# Nanobody mutations against ferrous iron transport protein A

The target is ferrous iron transport protein A, a small bacterial protein associated with iron uptake. The site is a patch of strands and bordering loops that mixes aromatic and hydrophobic side chains with charged ones. All structures and binding effects here are a model's predictions, and none has been measured.

Target: MRTSKVRSSSIWIWEEGKVPSRLRERLRPGQRVLLRVLRRLGEGRVLARVMGLQVVLESELPLSVGDTHWAIVGHLGDPIILRLCKAEGRGVDVLG

Starting nanobody: EVQLVESGGGLVQPGGSLRLSCAASGYDVGGLLYGWYRQAPGKGREFVAAITFLGRTRYADSVKGRFTISRDNSKNTVYLQMNSLRAEDTAVYYCAAFDSESPPLSYWGQGTQVTVSS

The predicted pose of the binder on its target:
Amino acid sequence: MRTSKVRSSSIWIWEEGKVPSRLRERLRPGQRVLLRVLRRLGEGRVLARVMGLQVVLESELPLSVGDTHWAIVGHLGDPIILRLCKAEGRGVDVLG
Amino acid sequence: EVQLVESGGGLVQPGGSLRLSCAASGYDVGGLLYGWYRQAPGKGREFVAAITFLGRTRYADSVKGRFTISRDNSKNTVYLQMNSLRAEDTAVYYCAAFDSESPPLSYWGQGTQVTVSS
């Protein structure tokens, strides 16, 4: 079986500072988690809330401030890698 | 199954350069996210650089401006060009590959030693 390796739906959280370690402790592989995009930081980076923590995410897909996304925990190490689920739900205060 | 083999390590004087290579083999390896990590004696492993399948790069602050990660998808090889080397860069350097879609979710090489000394 041959599968595509294009990973445009992937989200990366790199181990810099203490917040990624705190997030890792709250996650398990395969877990479904909600991401809320708080602010764009440029170059594919956004500040988001995940499991009650504000973390910097990197994504090759564009993410809009105020949106929410479900994601599945893939790699749980350094980096933490999530896979975006099919689009669903948006932040209700997206205009703020 | 993905296998990663690092090469290019060695002994170099401060201010010198080395180029590390990571050859990936296995099923459909061109779409993986690749990174370089290092571990100095008596320290934990630390992130050095990463490159996505679309070519976006990220670097640890300690190496920005001195190290460059790149990939050659025709050869399934990832490179780390290390310039202006310092004694603090002495470590075993590991190549890693990450697959967010299919287990196993990460692959690691055996490492290559880089020693920077006068």

Numbering is sequential along each chain, with no antibody scheme. At the start, the binder's L33, F47 and A50 gather around target W14, CDR2 lies against target E60, and F98 in CDR3 rests on target H75, P79 and I81. Mutations are always in the binder. Each mutant is compared with the reference, the best design so far, which changes only when a mutant beats it.

## F53→R + R58→K

F53→R + R58→K is predicted to weaken binding. In CDR2, F53 lies against target V6, R7, S8 and E60, while R58 covers target W14 and forms salt bridges with E16 and E58. Lysine keeps the charge but lacks arginine's flat, multiply hydrogen-bonding head. The mutant cannot be placed reliably, so the cause stays open.

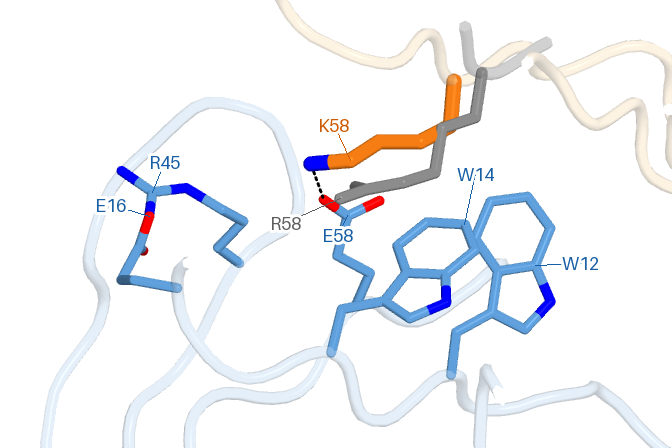
R58→K near target W14, E16 and E58, with the old side chain gray, the new one orange and target residues blue. Here and below, any dashes link polar atoms that lie close in one sampled model; some don't hold up in repeat predictions, and the text doesn't count them.

## F53→R + S100→L + P103→I + P104→F

With F53→R + S100→L + P103→I + P104→F, predicted affinity is higher, and this mutant becomes the reference. The pose shifts. R53 trades aromatic packing for a salt bridge to target E60 and a hydrogen bond to the V6 backbone. In CDR3, L100 still bonds to target S10, through its backbone, and adds packing against W12 and I81.

Neither proline had a lasting contact. Now I103 lies across target G74, I81, L82 and R83, and F104 covers P29, G30 and G74. Unlike proline, isoleucine has a backbone NH, which may enable its main-chain hydrogen bond with target H75. Burying these strands plausibly outweighs the contacts lost at target K5, though no single mutation can be credited.

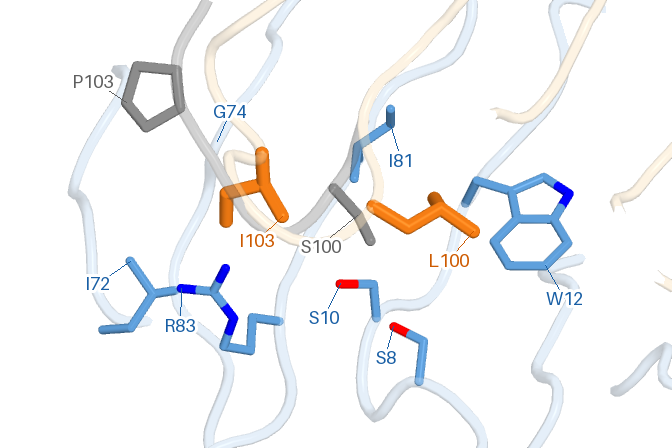
S100→L and P103→I near target S10, W12, I81 and R83, with the old binder laid onto the new pose.

## L33→S + R58→G

L33→S + R58→G is predicted to diminish binding sharply, and no dependable pose emerges. L33 in CDR1 touches target W12 and W14, and R58 also touches W14. Serine and glycine would probably leave those rings exposed, besides removing R58's salt bridges.

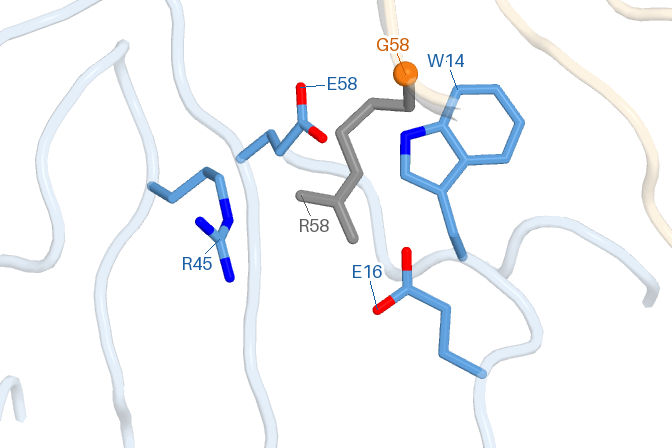
R58→G near target W14, E16 and E58, with the mutant laid onto the reference pose.

## L32→F + S106→V

Predicted binding is stronger for L32→F + S106→V, which is carried forward. Position 32 in CDR1 has no persistent target contact either way. In CDR3, valine gives up serine's hydrogen bond to target H75 but still leans on it. A nonpolar neighbour may suit that ring, or F32 may act indirectly.

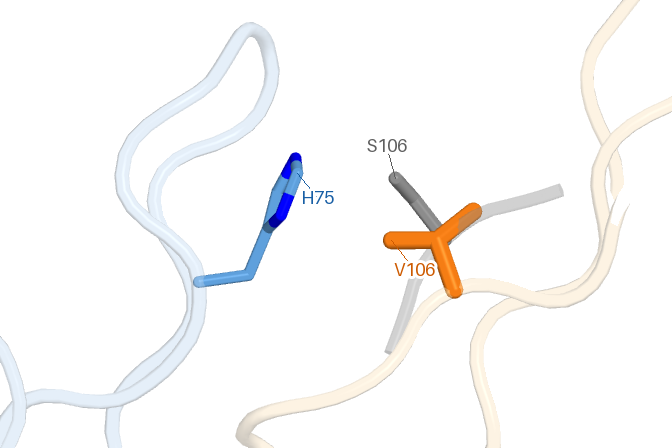
S106→V beside target H75.

## L100→I + F104→W

For L100→I + F104→W, predicted affinity is much lower. I100 only grazes target S8 and S10, losing leucine's backbone bond and its packing on W12 and I81. W104 keeps target G74 but leaves P29 and G30. Together, the earlier branch and larger ring seem to unseat CDR3.

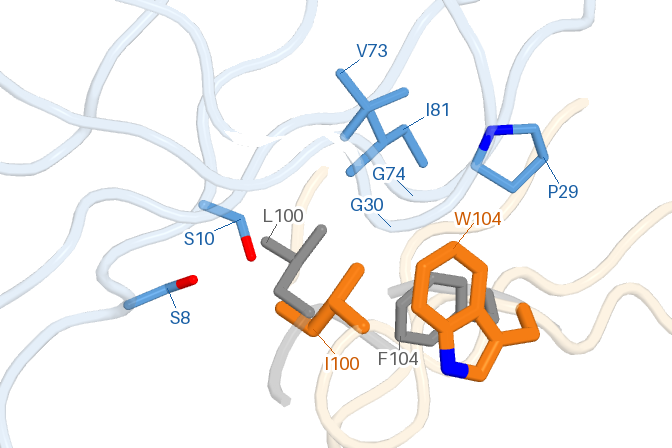
L100→I and F104→W near target S10, P29, G30, G74 and I81.

## L100→I + I103→K

L100→I + I103→K gives weaker predicted binding. This time I100 keeps leucine's contacts, so isoleucine can fit there. K103 loses both the hydrophobic packing and the backbone bond to target H75, while F104 slides toward target I81 and R83. Lysine is the likelier culprit, a charge on a largely nonpolar patch beside an arginine.

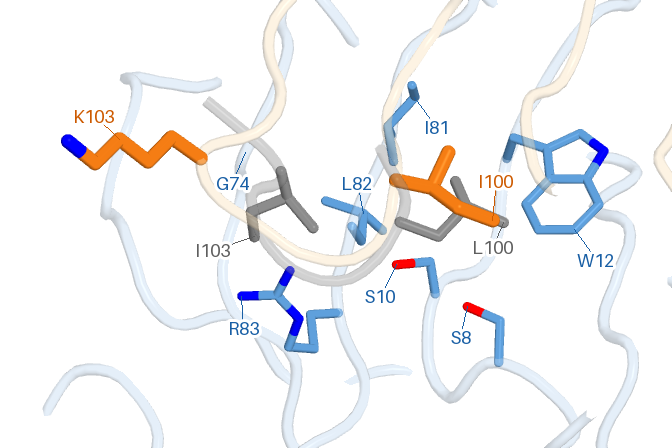
L100→I and I103→K near target S10, W12, I81 and R83.

## V29→S + Y34→T

V29→S + Y34→T is predicted to boost binding, and the reference takes both mutations. Neither CDR1 position holds a target contact before or after. Binder L100 gains a backbone hydrogen bond to target R83, so CDR3 may settle differently, but the contacts offer no direct explanation.

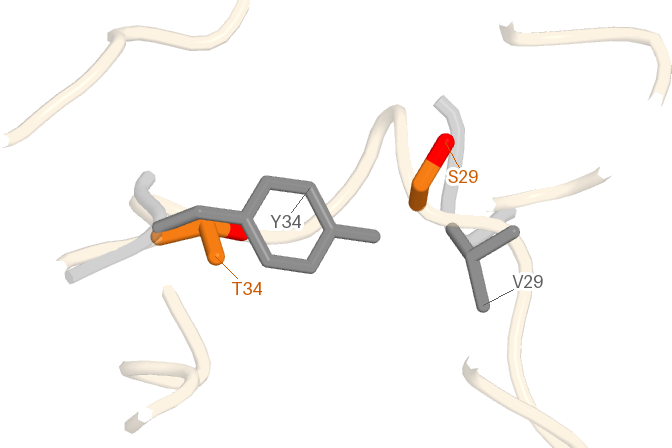
V29→S and Y34→T, with no target residue close enough to draw.

## R56→L + F98→T

R56→L + F98→T is predicted to weaken binding considerably. L56 in CDR2 loses arginine's contact with target E43. T98 hydrogen-bonds to target H75 but no longer reaches P79, and binder L100 comes off target I81. The new polar bond apparently cannot make up for the lost packing.

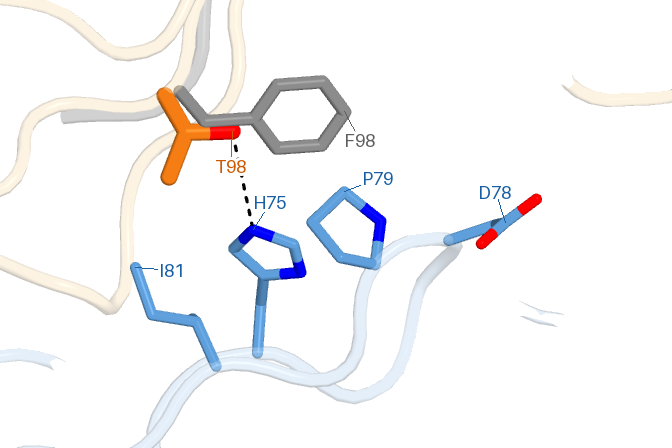
F98→T near target H75, P79 and I81.

## T52→I + R58→M + F104→W + V106→T

Predicted affinity falls steeply with T52→I + R58→M + F104→W + V106→T. I52 stays on target W12, and W104 keeps phenylalanine's contacts while adding target V73. M58 still covers target W14 but cannot form the E16 salt bridge, and T106 hardly reaches H75. Those two losses are the most visible suspects.

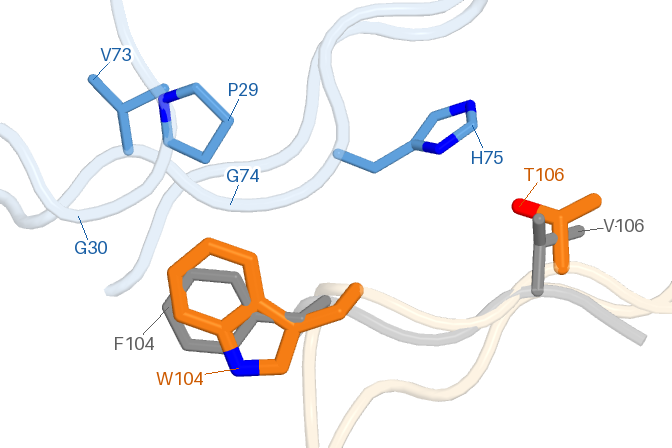
F104→W and V106→T near target P29, G30, V73, G74 and H75.

## R56→A + I103→S

With R56→A + I103→S, predicted binding is far weaker. A56 leaves target E43, and S103 keeps none of isoleucine's contacts. Binder L100 and E101 both lose their backbone bonds to target R83, and F104 shifts again. As with lysine, this suggests that I103 holds the surrounding loop in register.

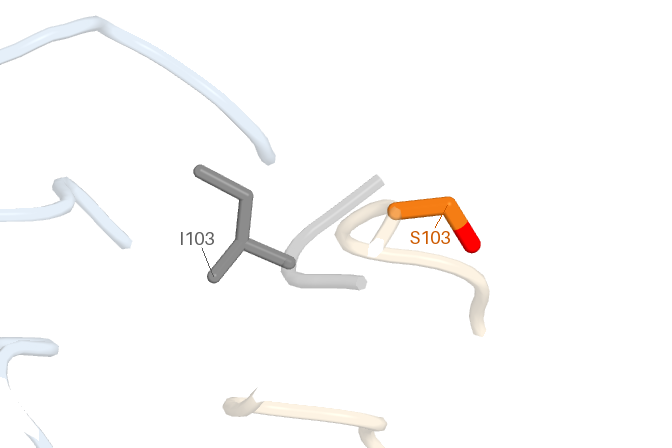
I103→S with the old binder laid onto the new pose and no target residue close enough to draw.

## L54→D + F98→V

L54→D + F98→V lowers predicted affinity. L54 in CDR2 rests against target E60, whereas aspartate makes no lasting contact, perhaps through charge repulsion. V98 retains target P79 and I81 but falls short of H75, and framework Y37 loses its bond to the target's D78 backbone.

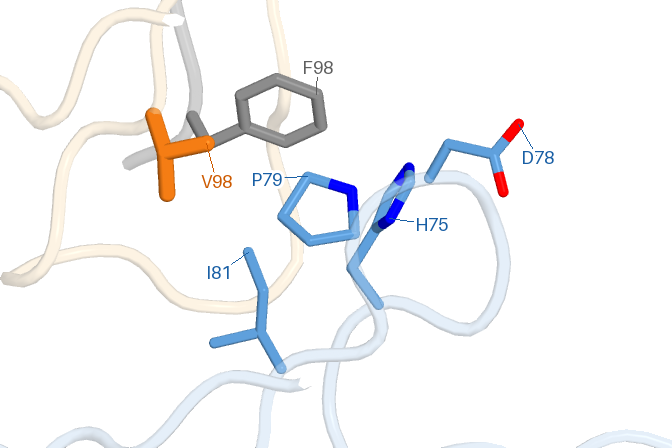
F98→V near target H75, D78, P79 and I81.

## G30→S + R56→L + R58→I + L100→Y

G30→S + R56→L + R58→I + L100→Y is predicted to diminish binding greatly. Binder position 30 remains out of contact, and L56 only brushes target E43. I58 touches target W14 and E16 but offers no charge. Y100 hydrogen-bonds to target E60, giving up I81 and the backbone bonds to S10 and R83. Tyrosine may be too long for leucine's niche.

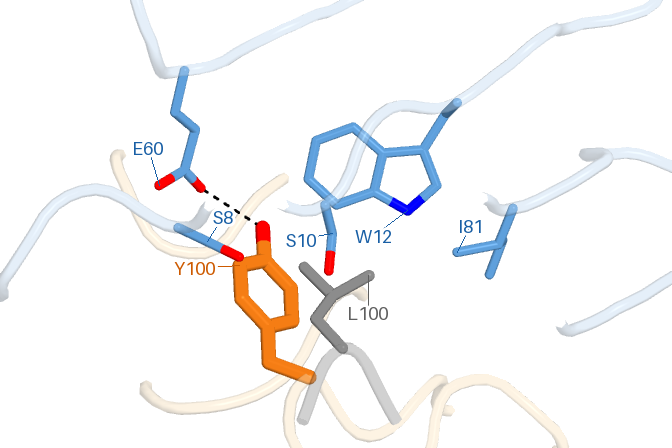
L100→Y near target S8, S10, W12, E60 and I81.

## T52→S + R53→S + L100→E + S102→N

Predicted affinity is far lower for T52→S + R53→S + L100→E + S102→N. S52 keeps target W12 and gains a hydrogen bond to E60, while position 102 still just skims target R83. S53 loses arginine's bonds to target V6 and E60. E100 abandons leucine's contacts for target S8 and sits close to E60. That acid thus loses a positive partner and gains a negative neighbour, which is probably costly.

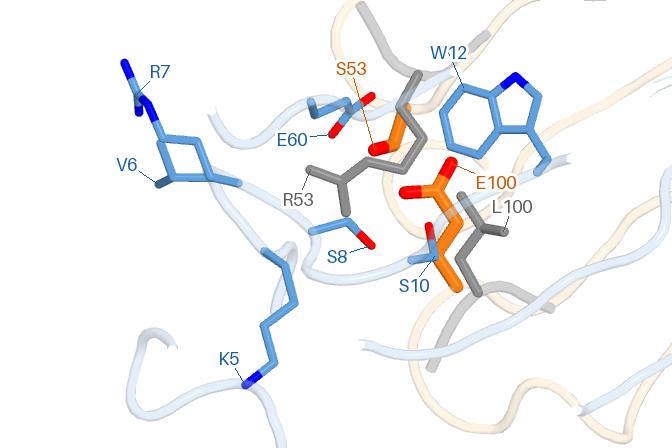
L100→E and R53→S near target V6, S8, W12 and E60.

## L54→F + R58→M + F98→K + I103→V

L54→F + R58→M + F98→K + I103→V weakens predicted binding severely. With no trustworthy pose, the new contacts are unknown. The mutant enlarges the residue on target E60, removes the charge facing E16, puts a charge by P79 and I81, and shortens the side chain on the strands. Any of these could contribute.

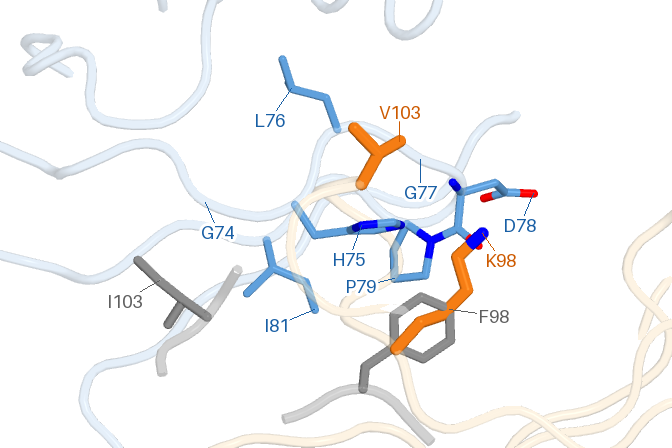
I103→V and F98→K near target G74, H75, P79 and I81, with the mutant laid onto the reference pose.

## F98→V + L100→Y

For F98→V + L100→Y, predicted binding is much weaker. V98 holds only target I81. Y100 again reaches target E60 and keeps the R83 backbone bond, but releases S10 and I81. Two residues that share target I81 change together, which likely loosens the hydrophobic centre of the interface.

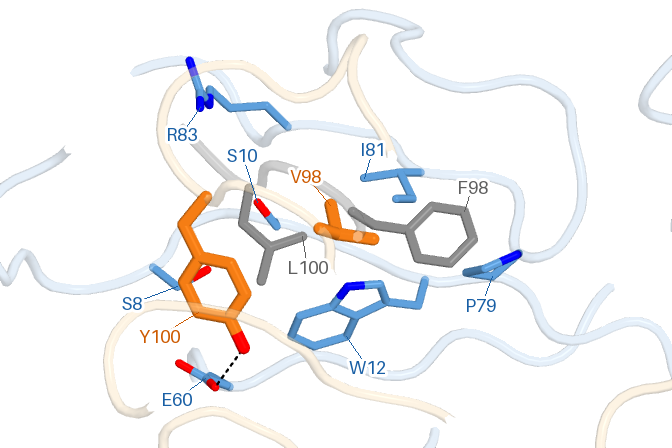
L100→Y and F98→V near target S10, W12, E60, P79 and I81.

## A50→L + R58→S

A50→L + R58→S is predicted to diminish binding heavily, and the complex has no well-defined pose. Both original CDR2 residues touch target W14. Leucine may crowd the ring where alanine fits, and serine can neither cover it like arginine nor form a salt bridge with target E16.

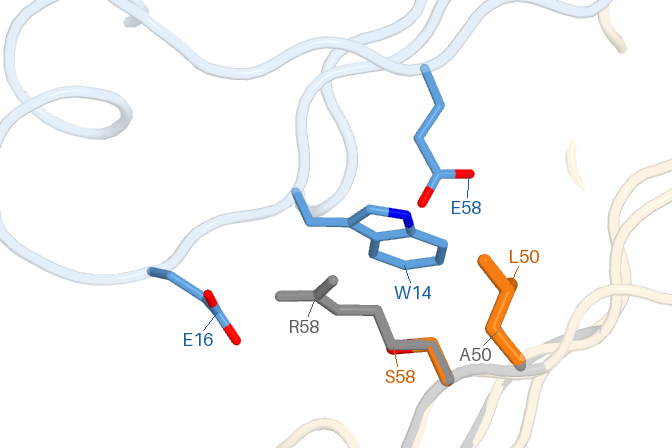
R58→S and A50→L near target W14, E16 and E58, with the mutant laid onto the reference pose.

## T52→S + S102→N

T52→S + S102→N is predicted to strengthen binding and gives a new reference. S52 stays against target W12 and N102 remains marginal at R83, so their own contacts explain little. Nearby, binder R53 adds packing on target E60, and I103 on target L82. The earlier loss with this pair therefore probably came from the accompanying R53→S + L100→E.

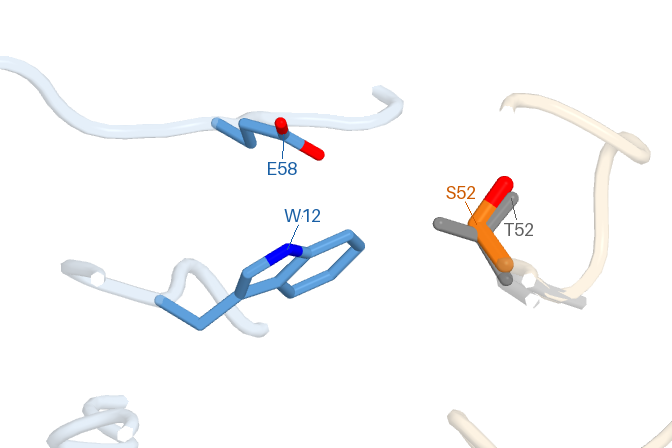
T52→S near target W12 and E58.

## D28→T + E101→D

Predicted affinity is lower with D28→T + E101→D. Position 28 in CDR1 is out of contact either way, and D101 keeps the backbone bond to target R83. The contacts do not account for the decline.

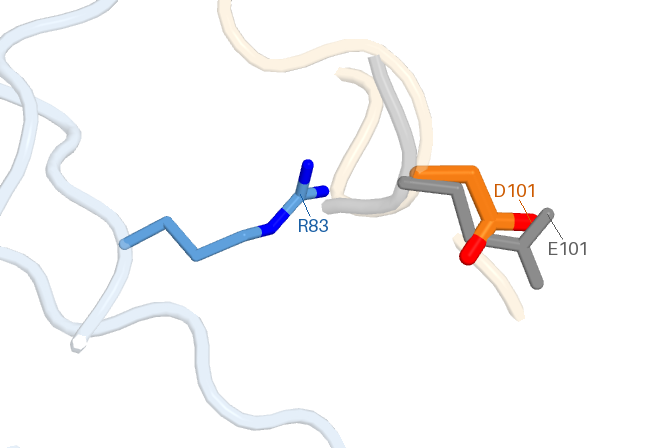
E101→D beside target R83.

## G30→S + L54→G

G30→S + L54→G is predicted to weaken binding. Binder S30, like glycine, has no lasting target contact. G54 gives up leucine's packing on target E60, and neighbouring R53 loses its packing there too. Leucine may help hold this part of CDR2 against the glutamate.

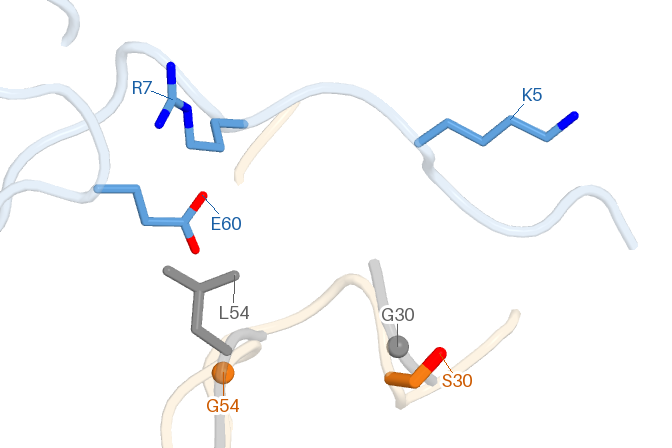
L54→G and G30→S near target K5, R7 and E60.

## The final design

The best design overall is the T52→S + S102→N mutant, which also inherits V29→S + L32→F + Y34→T + F53→R + S100→L + P103→I + P104→F + S106→V. Its predicted binding is far stronger than the starting nanobody's, and its interface is modelled with confidence.

Final nanobody: EVQLVESGGGLVQPGGSLRLSCAASGYDSGGFLTGWYRQAPGKGREFVAAISRLGRTRYADSVKGRFTISRDNSKNTVYLQMNSLRAEDTAVYYCAAFDLENIFLVYWGQGTQVTVSS

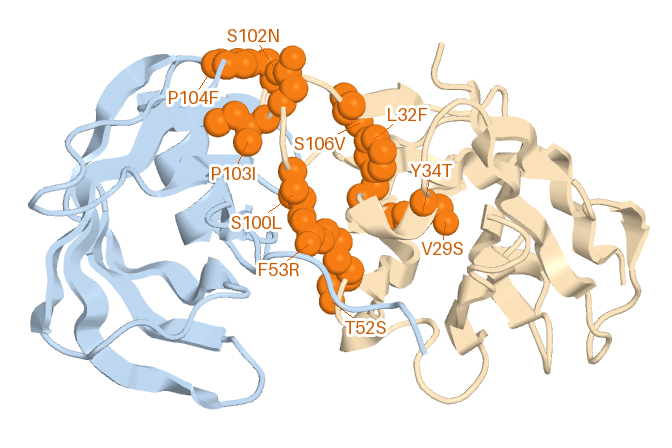
The whole final complex, with the target pale blue, the binder pale orange and side chains that differ from the start as orange spheres.

## What this target wants

Because mutations always came in groups, preferences at single positions are inferences. The predictions favor a hydrophobic CDR3 spread over the target's strands: F98 on H75, P79 and I81, L100 on S10 and W12, I103 on I72, G74 and I81 to R83, F104 on P29, G30 and G74, and V106 on H75. Backbone hydrogen bonds to target S10, H75 and R83 appear to set the loop's register.

They also favor enclosing target W14 with binder L33, F47, a small A50 and R58, and meeting the target's acids with arginines: R58 for E16, R56 beside E43, and R53, supported by L54, for E60.

The changes to avoid are replacing R58, shrinking F98, removing L54, and putting polar or charged residues at 103 or tyrosine or glutamate at 100. Tryptophan at 104 shows no advantage. In these models, an extra side-chain hydrogen bond seldom appears to repay the loss of well-fitted packing.